# Variants of a minibinder against a DUF2203 domain-containing protein

The target was a DUF2203 domain-containing protein from Bacteria candidate phyla.

Target sequence: MTDRHFTAAEVDALIPRLTERMGAAMERHRQATALAEVLRDERERIGRSGGGVVNRREWKARAERLDGLTIEVREAVKAIAELGGATKDLDLGLVDFPGLLPGVAGEEPVNLCWKHGEGAVRFWHGMDEGYAQRKPLP

Starting binder sequence: PSEEVKEEIRKLIEELEELLDNTDDGEKIVKKAKELRDYAKKHFPNYFRTIKSLRKFDKYVSELEKEGLENISAGQKRVLRGGIVIVEVLLQ

Co-folded model of the target and the binder:
């Protein structure tokens, strides 16, 4: 239960762990997506041929692997959340952290924006904005 | 979107997972998957337009609707479970 705000420096300290955890999430997500497509294509082919008996063992192994990958993606997103990060995109590897920046009436809440591969938090966006609207930190 | 919207999505996810765990009834499962997809898409339209995995989930639910299944296969359930994880990203 993380209901705090982060500074950019605090998130920077998490980046080695964020990089590892998001990298794992993205890789499992890619594998799960590819397996789901393989299973869809094989089901269509089997349906046309009237049988899938020859491929039953391989189909079951792929299906069980997809089950495992699905769990691993969910666990990886949870592991990022335990650091305080809200995963926003598993394809691009985007994580937001709640932060505060100076505004007209004192500090205002923002999202500190991090993308997998970035070595520091350099961007933010508003609570109703996303990655495409991110702005450099002051 | 509001916390109320996110809570409704959580409820729809739980209902879909319960069906996936307990029945092969394709009509019930596809109906619930459609309810989840339609509600999430209504409240996060920009995400369904721009995030590839959500677009794939959207398309897959539509494909199941067209198929008109009496019974859903274990493989189809697995693809739907993967889609649930992607929808859960919206709740972050």
């Amino acid at each position: 239960m993380t209901d705090r705000h982060f500074t950019a420096a605090e998130v920077d300290a998490l980046i080695p762990r964020l990089t590892e955890r998001m990298g794992a999430a993205m890789e499992r997500h890619r594998q799960a997506t590819a397996l789901a497509e393989v299973l869809r294509d094989e089901r269509e082919r089997i349906g046309r041929s009237g049988g899938g008996v020859v491929n039953r063992r391989e189909w079951k192994a792929r299906a069980e692997r997809l089950d495992g990958l699905t769990i691993e993606v969910r666990e990886a997103v949870k592991a990022i959340a335990e650091l305080g990060g809200a995963t926003k995109d598993l394809d691009l590897g985007l994580v937001d952290f709640p932060g505060l920046l100076p505004g007209v009436a004192g500090e205002e809440p923002v999202n500190l924006c991090w993308k997998h591969g970035e070595g520091a938090v350099r961007f933010w966006h508003g609570m109703d904005e996303g990655y495409a609207q991110r702005k450099p930190l002051p | 979107p509001s916390e109320e919207v996110k809570e409704e999505i959580r409820k729809l996810i739980e209902e879909l997972e319960e069906l996936l765990d307990n029945t092969d009834d394709g009509e019930k499962i596809v109906k619930k998957a459609k309810e989840l997809r339609d509600y999430a898409k209504k409240h996060f339209p920009n995400y369904f337009r721009t995030i590839k995995s959500l677009r794939k989930f959207d398309k897959y639910v539509s494909e199941l609707e067209k198929e008109g299944l009496e019974n859903i296969s274990a493989g189809q359930k697995r693809v739907l479970r993967g889609g649930i994880v992607i929808v859960e990203v919206l709740l972050q």

All structures and outcomes were computed rather than measured, with each mutation assessed by how the interface scored in a predicted complex.

## I84E

The I84E mutation, in binder helix 5, was predicted to diminish binding sharply, and the starting sequence remained the working design. Ile84 had only grazed target Arg74, yet the glutamate variant could not be placed reliably on the target. So slight a contact does not explain the loss, although the isoleucine may have supported the binder's own fold.

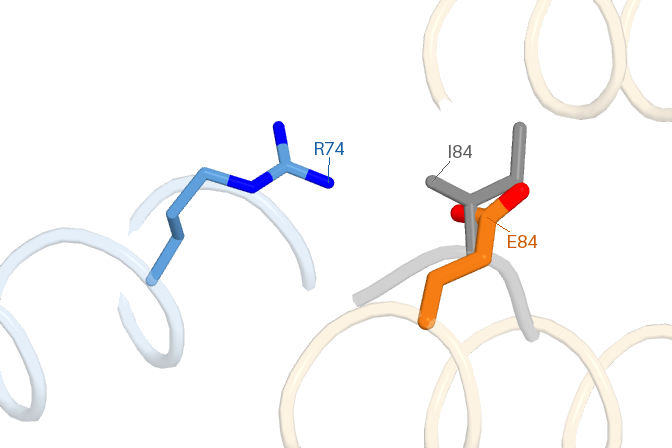
I84E beside target Arg74, with the old side chain in gray, the new one in orange and the target in blue. Throughout, dashed lines are the polar contacts of just the one model drawn; the text goes by what most predictions agree on, which may be fewer bonds.

## Q92E

Q92E, at the binder's C-terminus, scored far below the working design and was dropped. Gln92 had rested against target Val77, Ala86 and Thr87 and made a backbone hydrogen bond to Lys88. Glutamate kept only the Val77 and Ala86 contacts, and binder Val89 lost its packing against target Leu90. The two side chains are nearly the same shape, so the likely cost was a negative charge on a partly nonpolar surface.

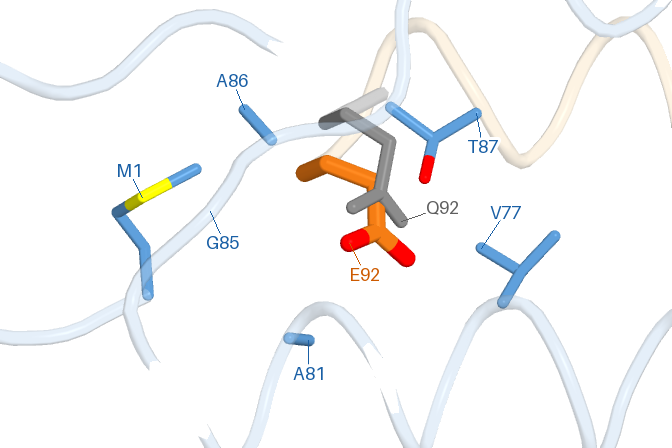
Q92E with target Val77, Ala81, Gly85, Ala86 and Thr87.

## I86T

I86T, in helix 5, was predicted to destabilize the complex and was not kept. Ile86 had packed against target His29, which the smaller, more polar threonine scarcely reached. Binder Lys59 also came close to the similarly charged target Arg40. Reduced nonpolar packing was a plausible cause of the decline.

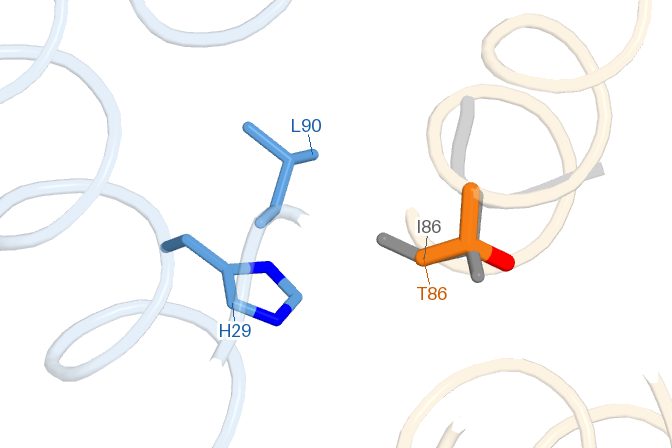
I86T with target His29 and Leu90.

## E17D

The E17D variant, altered in helix 1, scored level with the working design, which retained Glu17. The glutamate had formed a salt bridge with target Arg74, whereas the shorter aspartate made no lasting contact. Packing between binder Val89 and target Leu90 also disappeared. Neither interaction appeared essential, perhaps in the first case because binder Glu88 still paired with Arg74.

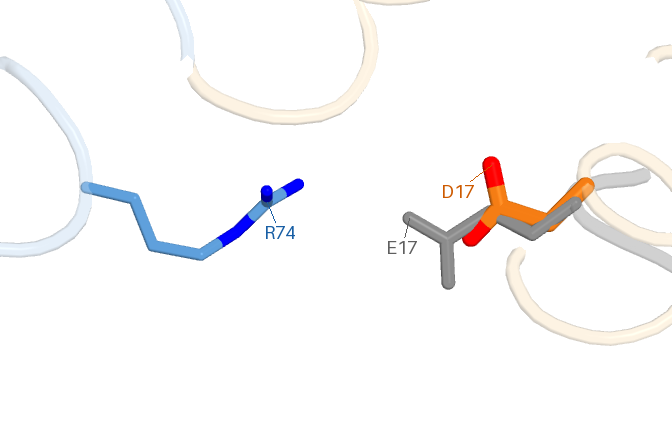
E17D with target Arg74.

## K52R

K52R, in helix 4, left predicted binding about the same and was not adopted. Lysine and arginine both just brushed target Asp91, so the exchange preserved the positive charge without adding a firm interaction.

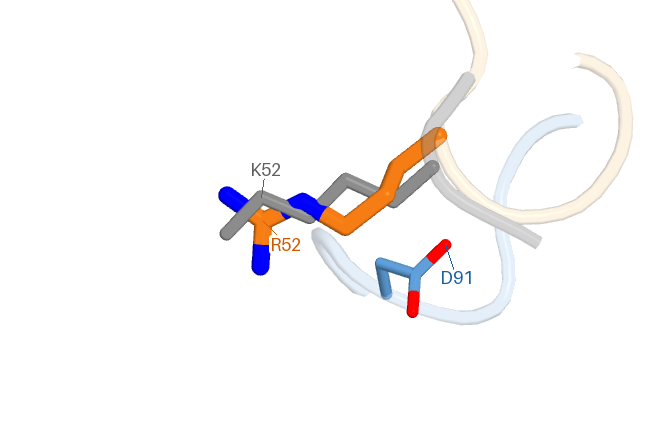
K52R with target Asp91.

## V79H

With V79H in helix 5, the binder scored much as before, and valine stayed. Val79 had packed against target Ala36, while histidine only skimmed Ala36 and Arg40. Elsewhere, binder Ser53 gained a hydrogen bond to target His29, and binder Glu67 lost its salt bridge with target Arg43. These changes may have offset one another, or each may have mattered little.

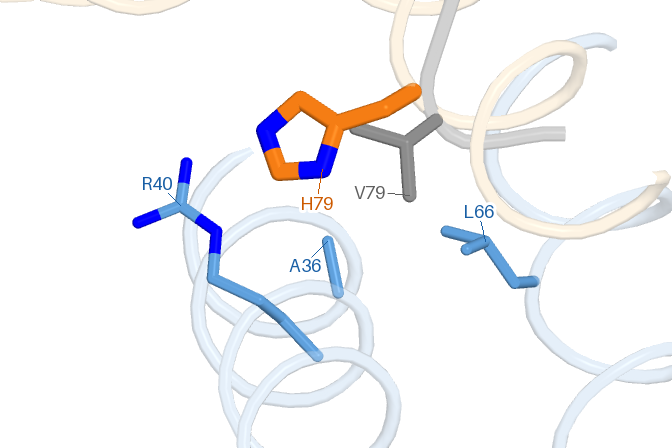
V79H with target Ala36, Arg40 and Leu66.

## Y60E

Y60E, in helix 4, had no clear effect on the predicted stability of the complex and was set aside. Tyr60 had lain against target Arg40. Glutamate could in principle pair with that arginine, but it formed no persistent contact. The variant also lost the salt bridge from binder Glu67 to target Arg43 and the packing of binder Ile86 against target His29. That the latter went without penalty suggested that the His29 contact alone did not account for the I86T result.

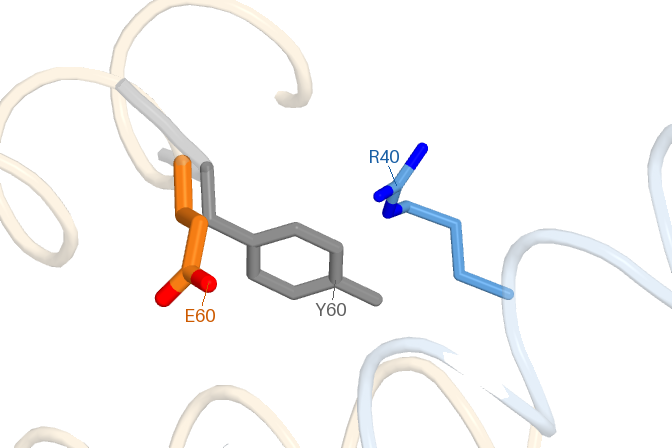
Y60E with target Arg40.

## E88D

The E88D mutation in helix 5 was predicted to destabilize the complex severely, so Glu88 was retained. Its salt bridge with target Arg74 dwindled to a marginal contact with aspartate, which is one methylene group shorter. The surrounding interface also shifted: binder Val89 traded target Lys88 for Val77, binder Leu90 met target Thr87 and Lys88, and binder Ser53 lost its hydrogen bond to target Asp91. Because the charge was unchanged, reach seemed to be what mattered here, in contrast to the same substitution at position 17.

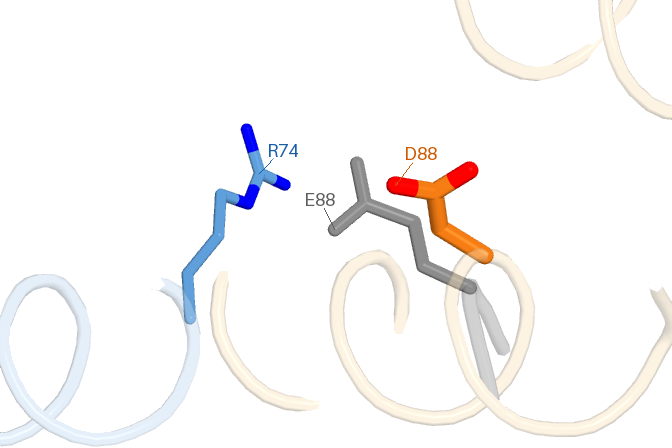
E88D with target Arg74.

## V89H

V89H, also in helix 5, scored far below the working design and was discarded. Val89 had nestled against target Thr87, Lys88 and Leu90, where a strand runs into a loop. With histidine, no reliable binding arrangement emerged. The site probably suited a compact nonpolar side chain and could not accommodate a larger, polar ring.

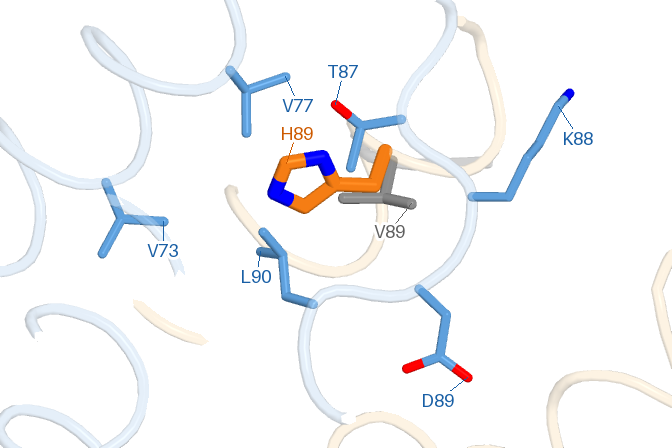
V89H laid onto the working design's pose, with target Val73, Val77, Thr87, Lys88, Asp89 and Leu90.

## R78K

R78K, in helix 5, was predicted to boost binding and was carried into the working design. Arg78 had packed against target Ala63, Leu66 and Asp67, with a salt bridge to Asp67 and a hydrogen bond to the Ala63 backbone. Lysine gave up the hydrogen bond but kept the salt bridge, lying along Ala63, Glu64 and Asp67. Target Leu66 now met binder Val79 instead.

The slimmer side chain may have let the two helices fit together more comfortably. The contacts did not settle the matter, however, since binder Val89 also lost target Leu90 and binder Lys59 approached the positive charge of target Arg40.

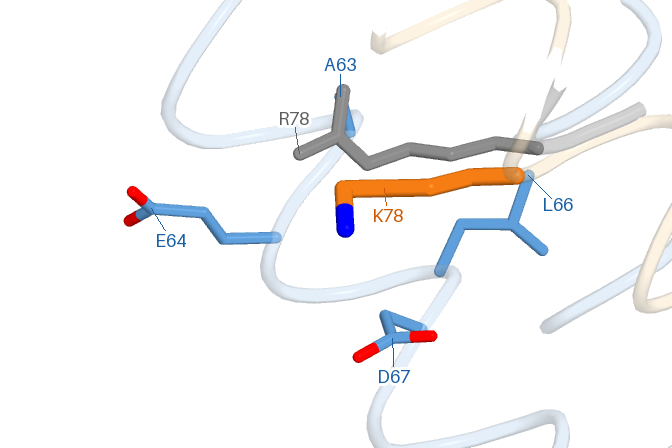
R78K with target Ala63, Glu64, Leu66 and Asp67.

## K56T

K56T, in helix 4, scored on a par with the new working design and was not taken further. Lys56 had leaned on target Thr33 and formed a salt bridge with Glu37, and threonine maintained neither contact. Binder Lys59 no longer sat near target Arg40, so relief of that repulsion may have compensated. Alternatively, the salt bridge contributed little, as is common for charge pairs exposed to water.

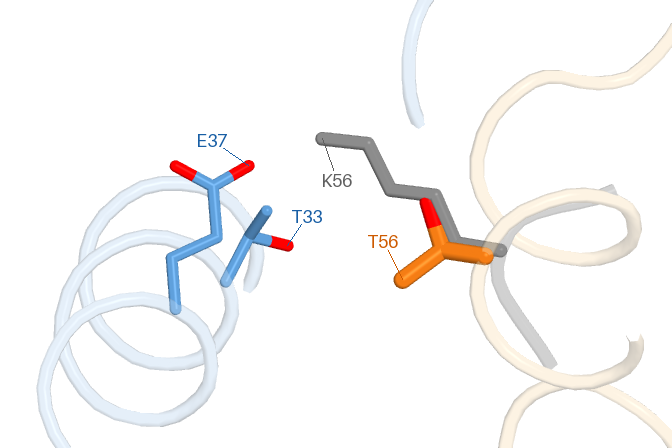
K56T with target Thr33 and Glu37.

## Y47F

Predicted binding was essentially unchanged by Y47F in helix 3, and tyrosine was kept. Neither ring engaged the target consistently, so removing the hydroxyl cost no direct interaction. Binder Val85 gained contact with target Thr70, while binder Val79 lost contact with target Leu66.

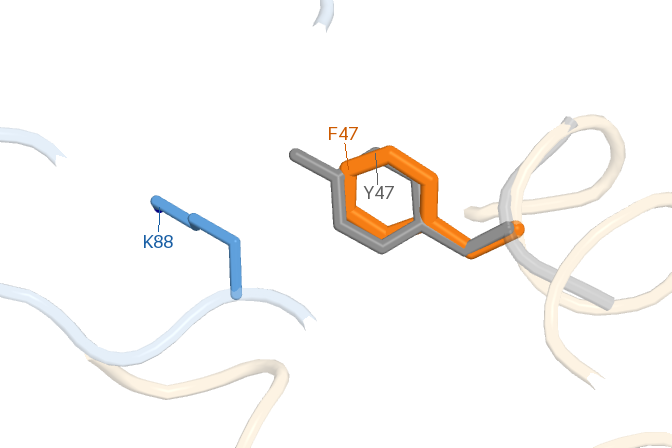
Y47F with target Lys88.

## G82F

G82F, in the middle of helix 5, was predicted to stabilize the complex and joined R78K in the working design. Lacking a side chain, Gly82 had made only glancing contact with target Thr70. Phenylalanine reached His29, Ala32, Thr33 and Leu66, spanning two helical stretches of the target, while binder Ile86 lost its contact with His29. The ring most likely filled a vacant space and buried nonpolar surface. Replacing a flexible glycine may also have steadied the binder's helix.

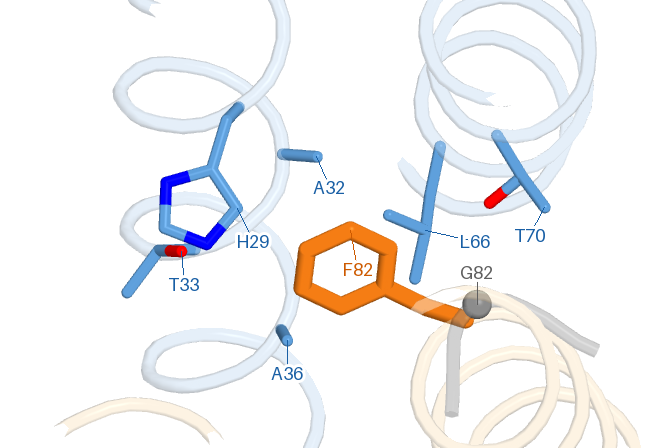
G82F with target His29, Ala32, Thr33, Ala36, Leu66 and Thr70.

## F82I

F82I scored below the working design, and Phe82 stayed. Isoleucine kept the contact with target Ala32 but exchanged His29, Thr33 and Leu66 for Thr70 and Val73. New packing of binder Lys78 against target Leu66 and of binder Ile86 against target His29 did not make up the difference. Hydrophobicity alone therefore seemed insufficient, with the long, flat ring fitting better than a shorter, branched side chain.

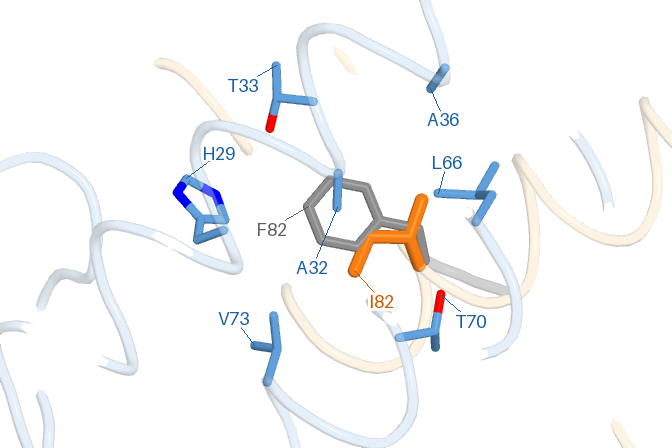
F82I with target His29, Ala32, Thr33, Leu66, Thr70 and Val73.

## R49K

R49K, in helix 3, was predicted neither to boost nor to diminish binding and was left out. Neither residue had a sustained contact with the target, and the charge was conserved.

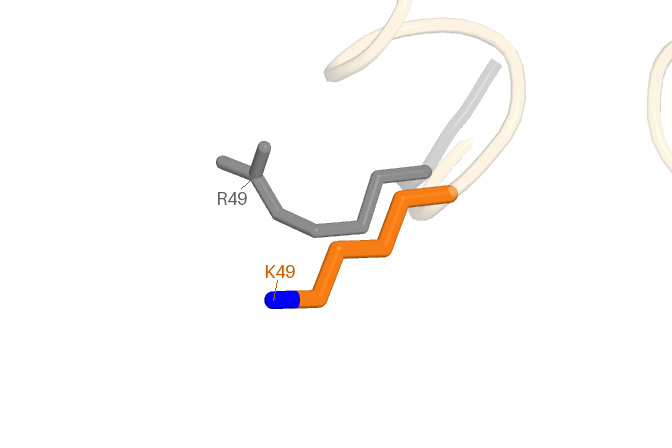
R49K, with no target residue near enough to be drawn.

## K52R revisited

Applied to the current working design, K52R again scored about the same, and lysine remained. Lys52 now packed against target Asp91, and arginine did likewise. The two basic side chains appeared interchangeable beside this acidic loop residue.

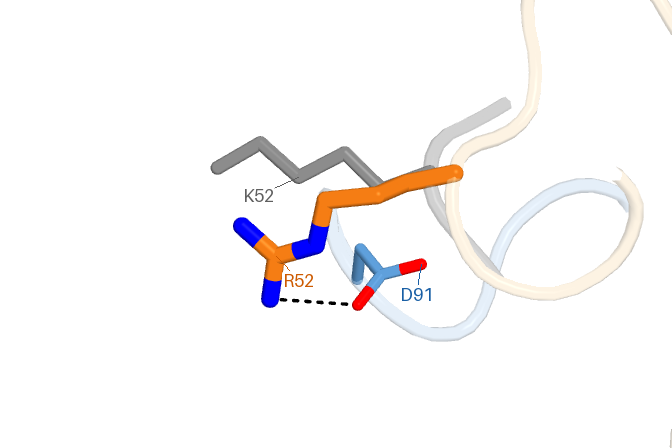
K52R in the later background, with target Asp91.

## The design with R78K and G82F

The best design overall combined R78K and G82F. It scored far above the starting binder, and its interface was predicted with confidence.

Final binder sequence: PSEEVKEEIRKLIEELEELLDNTDDGEKIVKKAKELRDYAKKHFPNYFRTIKSLRKFDKYVSELEKEGLENISAGQKKVLRFGIVIVEVLLQ

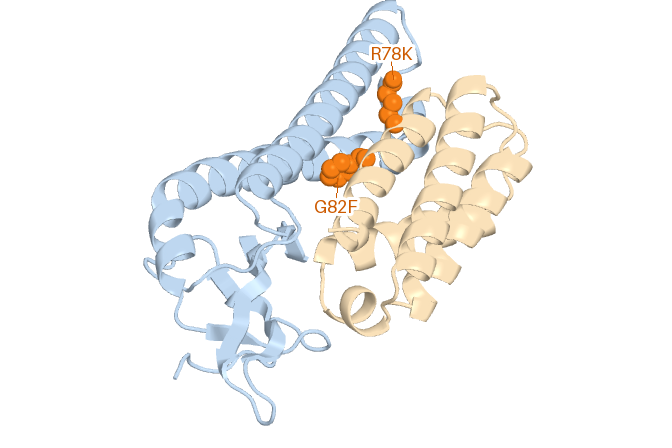
The whole final complex, with the target in pale blue, the binder in pale orange and the side chains changed by R78K and G82F as orange spheres.

## What the predictions favor against this target

The predictions favored an interface carried by binder helix 5 and the C-terminus. Position 82 did best with an aromatic ring against target His29, Ala32, Thr33 and Leu66, and position 78 with a lysine paired with target Asp67. Binder position 88 called for the full length of glutamate to reach target Arg74, position 89 for a compact nonpolar residue beside the target strand, and position 92 for neutral glutamine against target Val77, Ala86 and Thr87. Isoleucine was preferred to the polar alternatives tried at binder positions 84 and 86, for reasons the contacts did not fully reveal.

The binder changes to avoid were a negative charge at 84 or 92, a shorter acid at 88 and a bulky polar ring at 89, all of which carried large predicted penalties. Threonine at 86 and isoleucine in place of Phe82 were also disfavored, though less severely. Positions 17, 47, 49, 52, 56, 60 and 79 each tolerated the substitution tried, even when a salt bridge was lost, which suggested that close fit along helix 5 mattered more than the charge pairs made by the other helices.